# Nanobody variants against a phage ABA sandwich domain

## The starting interface

The starting design was a nanobody (VHH) modelled against a helix and neighbouring loops of a phage ABA sandwich domain-containing protein from Pseudomonadota. All structures and effects on binding described here were computed, and none was measured.

Target sequence: MTDQELMVLAAKAAGVDFDGHSFIKRDRYSSNVWEPLHDDGEALRLAVTLGMKIATGVVSCRVAHRQTVIEERYPVDPDNNNVPSLETAMPALRRAIVKIAAEIGKNMPD

Starting nanobody: EVQLLESGGGLVQPGGSLRLSCAASGFTFSDVLMSWVRQAPGKGPEWVSGIFGGRKSRYYAASVKGRFTISRDNSKNTLYLQMNSLRAEDTAVYYCARTIYRSGRFPFDPRGQGTLVTVSS

Computed backbone of the complex, before any changes:
């Protein structure tokens, strides 16, 4: 599944709108770009909103919702003696969260 | 090479209808998010509608919601825009564009000549 497909399905699950350039979240005072693949806060809010379970480890993370489980291994970081770092772990966790949201959106009725 | 060929424009009275088509080639159409963008004389481009993953993921600008319907036929590599209850402010050149996801953004890239829609008494 491409990042584009992941974002579209996750947006369906999250109920966010599209303004022609990006998915957006609106509140009483503003609208903000919704980009959970690239924003820690949006990823975490997505996980909380959809009721995900998150388990983080040293070399991988595990994100679950009901019977669906996604595990993402952290890429090694050449700048960290070829072991995982925060820089490689955070994108992996955001991706696991978005993949769970996309699976939820995929199973939603039209 | 990516090619997008718009058609179906014309002169129509207010309240009328038109159906635009966009024939696509040079990429895997079924995998790509597609949009309609319009440009009125002397104005910048305005996004009109987009379709993601079939009929489930259709979006519309507020100015056209309820009047326009976007659709696609992946077997014919064709994007459509059904325009009903047309108004003078819908007068523009209409372009189709593919959308390429890039880091939280969905920029679009119109490639065709567009098709002119004129709504006039």
């Amino acid at each position: 599944m491409t990042d584009q497909e992941l974002m579209v399905l996750a947006a369906k699950a999250a109920g966010v709108d599209f303004d022609g350039h990006s998915f957006i979240k609106r509140d009483r005072y503003s609208s903000n770009v919704w980009e959970p693949l690239h924003d820690d806060g949006e990823a975490l809010r997505l996980a909380v909103t959809l009721g995900m379970k998150i388990a983080t480890g040293v070399v991988s993370c595990r994100v679950a919702h009901r019977q669906t489980v996604i595990e993402e291994r952290y890429p090694v970081d050449p700048d960290n003696n070829n072991v995982p770092s925060l820089e490689t772990a955070m994108p992996a966790l955001r991706r696991a969260i978005v993949k769970i949201a996309a699976e939820i959106g995929k199973n939603m009725p039209d | 090479e990516v090619q997008l060929l718009e058609s179906g424009g014309g002169l129509v009275q207010p309240g009328g209808s038109l159906r635009l088509s966009c024939a696509a080639s040079g990429f895997t159409f079924s995998d790509v998010l597609m949009s309609w963008v319009r440009q009125a004389p002397g104005k910048g481009p305005e996004w009109v509608s987009g379709i993601f993953g079939g009929r489930k993921s259709r979006y519309y600008a507020a100015s056209v919601k309820g009047r326009f319907t976007i659709s696609r036929d992946n077997s014919k590599n064709t994007l459509y825009l059904q325009m009903n209850s047309l108004r003078a402010e819908d007068t523009a050149v209409y372009y189709c564009a593919r959308t390429i996801y890039r880091s939280g953004r969905f920029p679009f890239d119109p490639r065709g000549q567009g098709t002119l829609v004129t709504v006039s008494s």

Residues are numbered sequentially along each chain, without an antibody numbering scheme. The binder's Leu33 (CDR1) and Phe52 (CDR2) lay against the target helix bearing Gln4 and Val8, while Tyr101 (CDR3) reached from the start of that helix to target Leu37 and His38. Binder Trp47, Tyr59, Phe106 and Phe108 lined the target segment from Phe18 to Phe23. Each candidate carried one or more swaps in the best nanobody so far, termed the parent.

## CDR2 and CDR3 around the target helix

Ser57Ile replaced a CDR2 serine that only grazed target Val8. The swap was computed to be strongly favorable, and this candidate became the parent. Ile57 rested against target Lys12, probably covering the aliphatic part of the lysine as a serine could not. Elsewhere, binder Thr99 gained a backbone hydrogen bond to target Gln4, and binder Arg55 bonded to the backbone of target Lys106 while approaching Lys12.

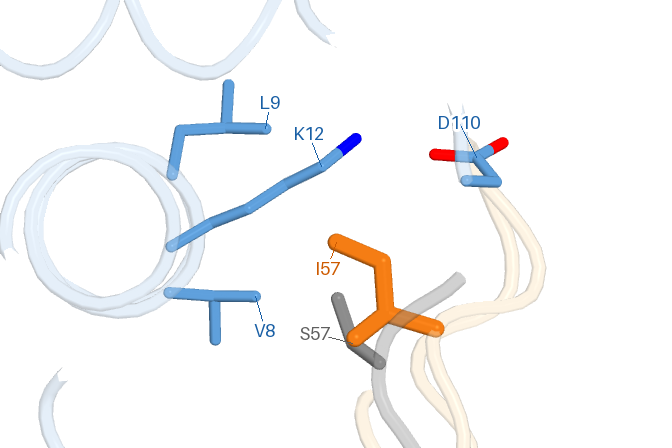
Ser57Ile near target Val8, Leu9 and Lys12, with the old side chain in gray, the new one in orange and target residues in blue. In every panel, a dashed line is a polar contact in that particular model; a bond that most other predictions lack is treated as absent in the text.

Tyr59Met exchanged the CDR2 ring that lay against target Phe18 and Phe23. The calculation disfavored it. Methionine reached both phenylalanines, but a flexible chain may suit them less well than a rigid ring. Binder Arg55 also lost its bonds to target Lys106 and Asp110.

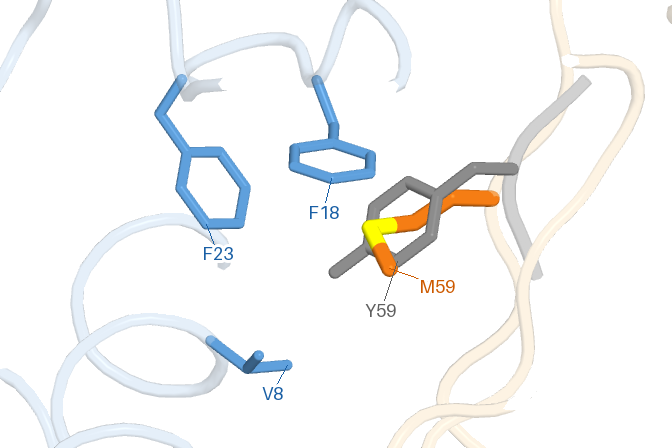
Tyr59Met beside target Val8, Phe18 and Phe23.

In CDR3, Ser103Gly removed a side chain in contact with target His38. Predicted binding was essentially unchanged, and the parent was kept. Glycine merely brushed target Glu35 and His38, suggesting that the serine contact contributed little.

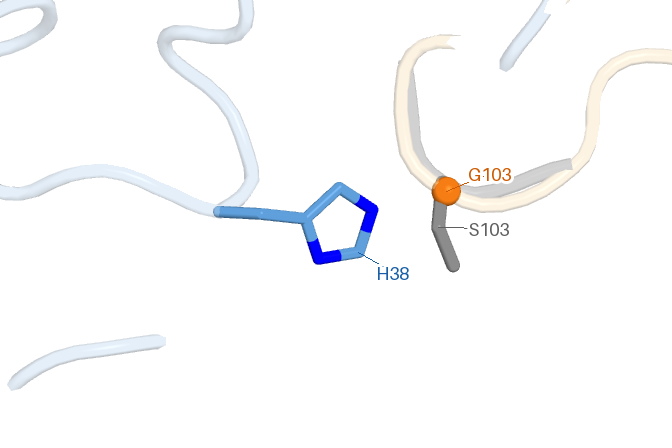
Ser103Gly beside target His38.

Arg55Tyr replaced a CDR2 arginine that formed a salt bridge with target Asp110, bonded to the backbone of target Lys106 and Met108, and sat near the like charge of Lys12. The swap was computed to be neutral and was not retained. Tyrosine hydrogen-bonded to target Glu5 and leaned on Leu9 and Lys106, apparently trading one set of interactions for another of similar worth.

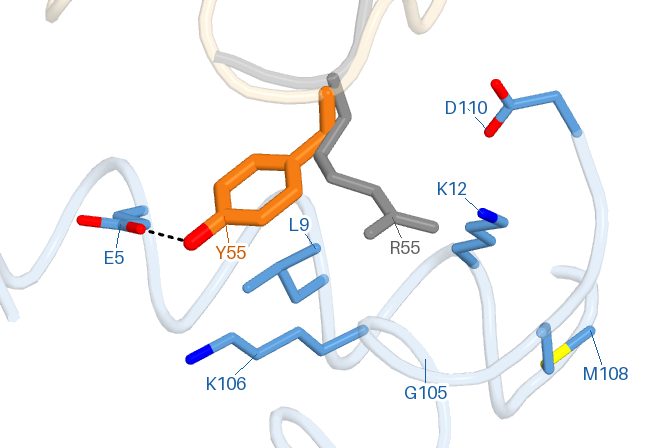
Arg55Tyr among target Glu5, Leu9, Lys12, Lys106 and Asp110.

The next candidate combined Tyr101Phe, Ser103Gly and Phe108Ile in CDR3. In the parent, Tyr101 touched target Asp3, Gln4, Met7 and Leu37, Ser103 met His38, and Phe108 covered Gly20 and His21. The combination was computed to be unfavorable. Phe101 no longer reached target Leu37, Ile108 kept only His21, and the backbone bonds from binder Leu33 and Thr99 to target Gln4 disappeared. New links from binder Asp31 to target Gln4 and from binder Arg105 to target Glu35 evidently did not compensate. Since Ser103Gly alone had been neutral, the cost probably involved one or both of the other swaps.

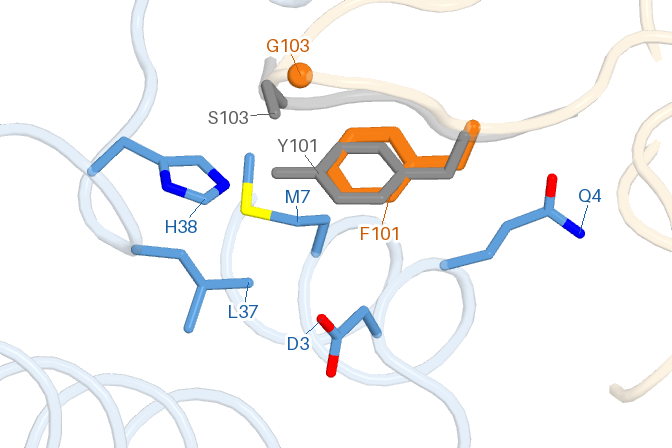
Tyr101Phe and Ser103Gly with target Asp3, Gln4, Met7, Leu37 and His38.

Arg55Gln put an uncharged amide in place of the arginine that engaged target Lys106, Met108 and Asp110. The calculation showed no clear preference, so the parent stood. Glutamine touched only target Leu9. The arginine's polar bonds therefore seemed to bring little net benefit, perhaps being offset by repulsion from target Lys12.

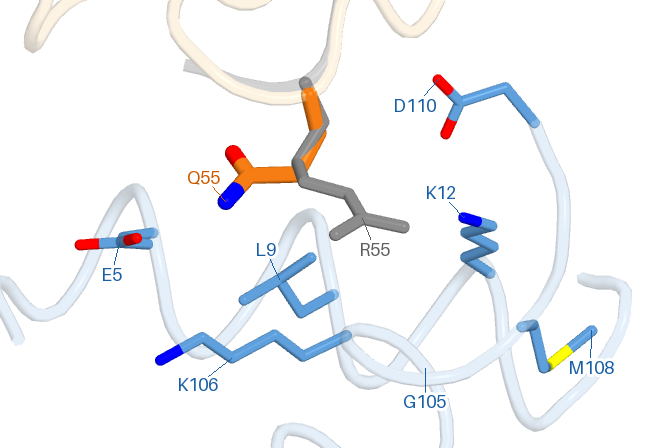
Arg55Gln among target Leu9, Lys12, Lys106, Met108 and Asp110.

Phe52Ile altered the CDR2 residue resting on target Glu5 and Val8. It was strongly disfavored by the calculation. Isoleucine retained only Val8, and binder Leu33 and Thr99 lost their backbone bonds to target Gln4. A broad ring here may both cover the helix and hold the neighbouring loops in register with it.

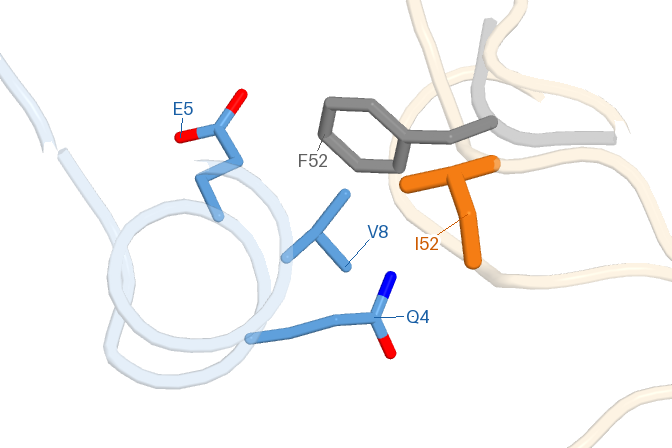
Phe52Ile against target Gln4, Glu5 and Val8.

Asp31Lys, Phe52Trp and Arg55Gly were introduced together. Asp31 in CDR1 had skimmed target Gln4, Phe52 had covered Glu5 and Val8, and Arg55 had bonded to the target's C-terminal residues. This candidate was computed to be favorable, and all three swaps passed into the new parent. Trp52 spanned target Gln4, Glu5 and Val8, whereas Lys31 stayed peripheral and Gly55 made no persistent contact. Wider coverage of the helix is a plausible explanation, but the altered charges may also have mattered, and no swap was tested alone.

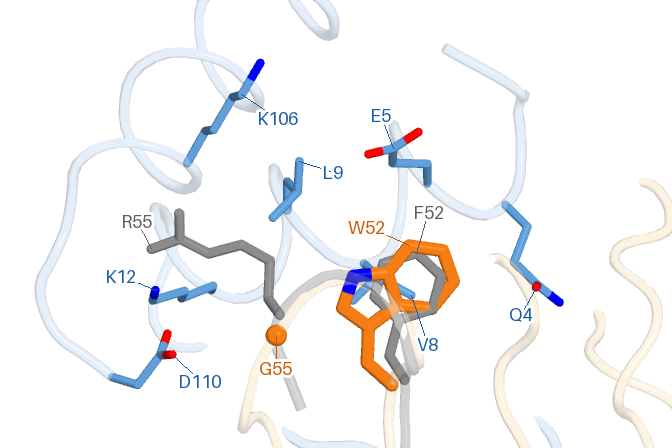
Arg55Gly and Phe52Trp with target Gln4, Glu5, Val8, Lys12 and Asp110.

Gly55Met, Ile57Leu and Ile100Pro changed, respectively, a position with no stable contact, the partner of target Lys12, and a CDR3 residue at the fringe of target Gln4. The calculation disfavored the set. Met55 reached target Lys12 and Asp110, Leu57 still met Lys12, and Pro100 remained marginal. These contacts did not explain the result, although proline may have constrained CDR3 or leucine may have fitted less closely.

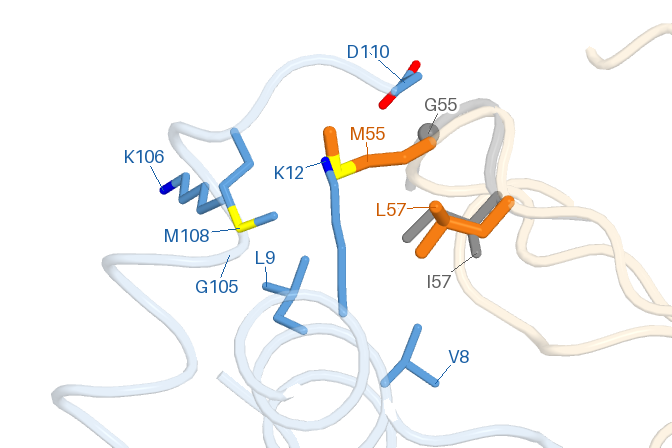
Ile57Leu and Gly55Met near target Val8, Leu9, Lys12 and Asp110.

## The Phe18–Phe23 segment

Trp52Phe and Ile57Ser, at the positions facing target Gln4, Glu5, Val8 and Lys12, were combined with Phe106Leu. Binder Phe106 had nestled among target Phe18, His21, Ser22 and Phe23, sharing a main-chain hydrogen bond with His21. The candidate was computed to be highly unfavorable. No reliable binding arrangement emerged, so new contacts could not be assigned. Reversing the earlier gain at position 57 probably contributed, but the effects could not be separated.

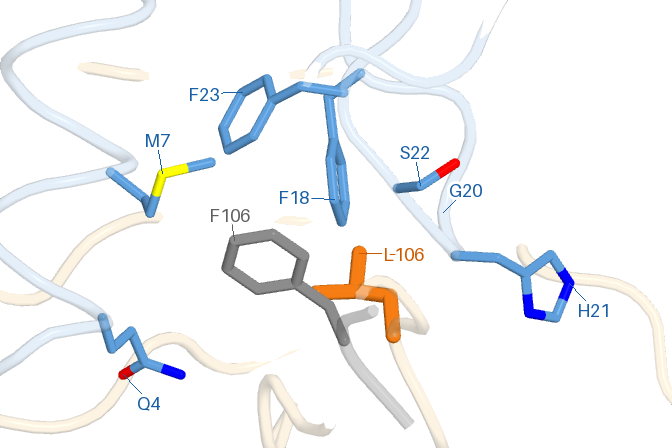
Phe106Leu, superimposed on the parent's pose, with target Phe18, His21, Ser22 and Phe23.

Phe106Thr alone placed a small polar residue where the binder's ring had met target Phe18, His21, Ser22 and Phe23. The calculation heavily disfavored it, and the nanobody could not be placed with confidence. Threonine presumably left this largely aromatic site unfilled.

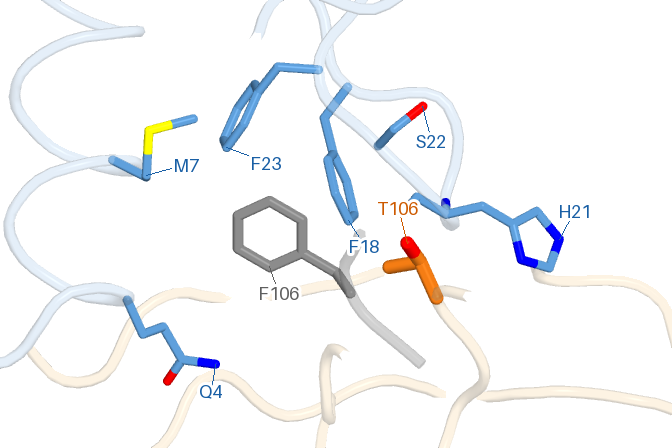
Phe106Thr, superimposed on the parent's pose, with target Phe18, His21, Ser22 and Phe23.

Phe106Ile presented a branched hydrocarbon to the same target residues. This swap was also computed to be strongly unfavorable. Isoleucine scarcely reached target His21, the main-chain bond was gone, and binder Tyr59 lost contact with target Phe23. Hydrophobicity alone thus appeared insufficient, and the site probably required the reach and flat shape of the ring.

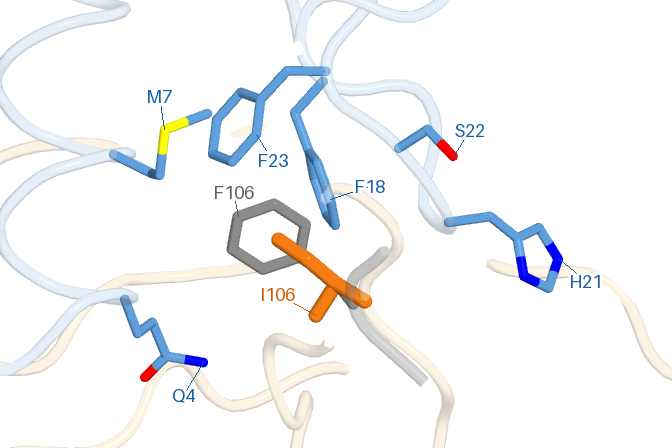
Phe106Ile with target Phe18, His21, Ser22 and Phe23.

## Contacts at Asp110, His38 and Gly20

Lys56Arg modified the CDR2 residue lying against target Asp110. The computed outcome was about the same, and lysine was kept. Arginine preserved the contact and added a salt bridge to Asp110, but an ion pair at a presumably mobile, solvated chain end may be worth little.

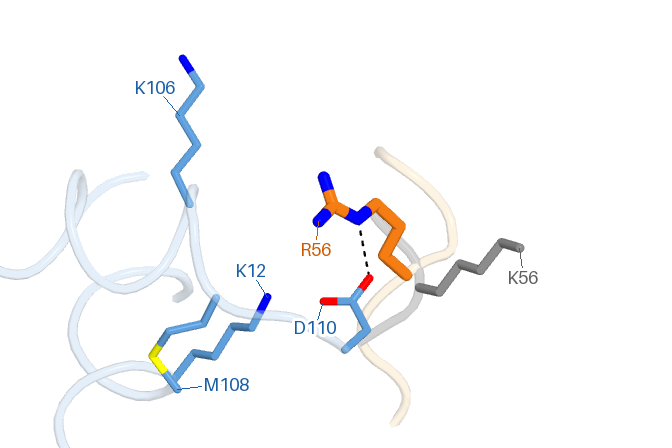
Lys56Arg near target Lys106, Met108 and Asp110.

Ser103Trp enlarged the CDR3 residue adjoining target His38. It was disfavored by a wide margin in the calculation. Tryptophan still touched His38, so the contacts offered no explanation. Given that glycine had been tolerated in an earlier parent, the position may simply lack room for a bulky group.

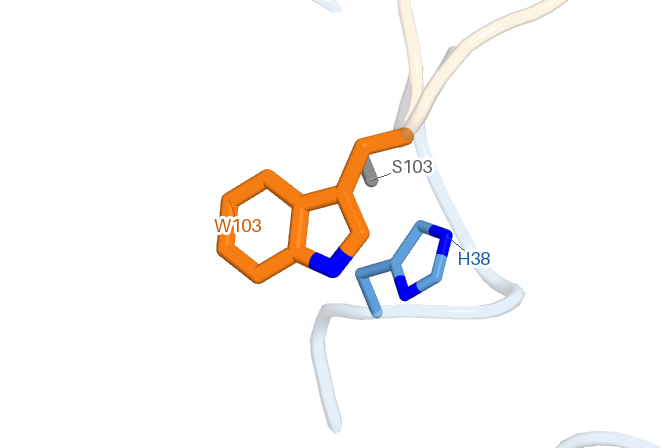
Ser103Trp beside target His38.

Phe108His substituted a polar ring for the CDR3 phenylalanine that, in this parent, leaned on target His21. The calculation favored the swap, and it was carried forward. His108 gave up that packing and formed a hydrogen bond to the backbone of target Gly20. The accessible main chain of a glycine-containing loop probably suited a polar partner better than a purely hydrophobic one.

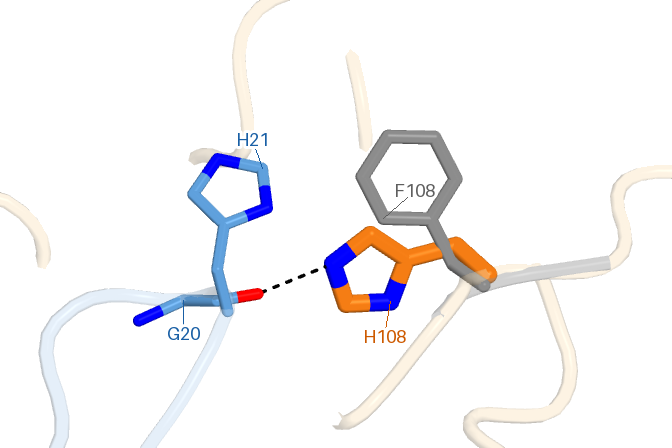
Phe108His beside target Gly20 and His21.

Thr99Leu, Tyr101Phe and Gly104Tyr were made together in CDR3. Thr99 had made a backbone bond to target Gln4, and Tyr101 had touched target Asp3, Gln4, Met7 and Leu37 while hydrogen-bonding to His38. Gly104 had lightly contacted target His21, Ser22, Val33, Glu35 and His38. The candidate was computed to be strongly unfavorable and yielded no dependable model of the complex. A tyrosine at the closely surrounded position 104 may have clashed, and Phe101 lacked the hydroxyl for a side-chain hydrogen bond, but no single swap could be held responsible.

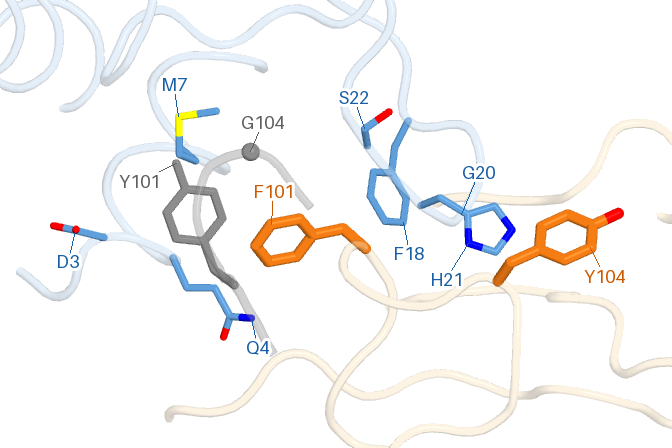
Tyr101Phe and Gly104Tyr, superimposed on the parent's pose, with target Asp3, Gln4, Met7, His21 and Ser22.

## The interface as a whole

The best design was the Phe108His candidate, which also carried Ser57Ile, Asp31Lys, Phe52Trp and Arg55Gly. Its interface was modelled with confidence, and its predicted binding was far better than that of the start.

Final nanobody: EVQLLESGGGLVQPGGSLRLSCAASGFTFSKVLMSWVRQAPGKGPEWVSGIWGGGKIRYYAASVKGRFTISRDNSKNTLYLQMNSLRAEDTAVYYCARTIYRSGRFPHDPRGQGTLVTVSS

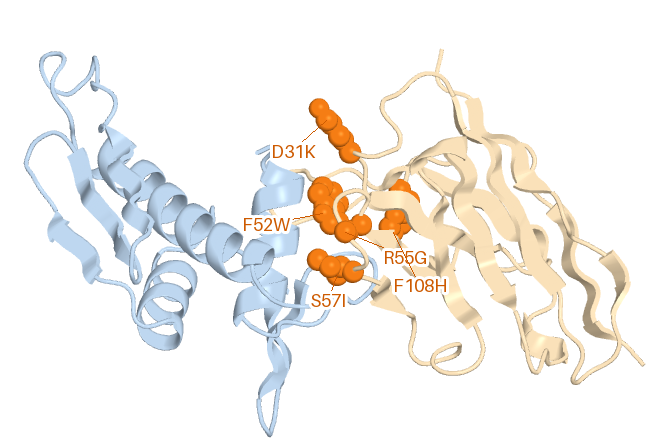
The final complex, with the target in pale blue, the binder in pale orange and side chains that differ from the start as orange spheres.

Along the target helix, the predictions favored a large aromatic residue at binder position 52 and isoleucine at 57, with Leu33 and Thr99 making backbone bonds to target Gln4. Against the target's Phe18–Phe23 segment, they favored phenylalanine at binder position 106, tyrosine at 59 and a hydrogen-bonding histidine at 108. Binder Tyr101 bridged the helix and target His38 in the best design, although it was never varied alone.

Binder positions 55 and 56 tolerated their single swaps, and salt bridges to target Asp110 brought no evident predicted gain. The calculations argued against replacing the rings at 52, 59 and 106 with non-aromatic side chains, and against adding bulk at 103 and, less certainly, at 104.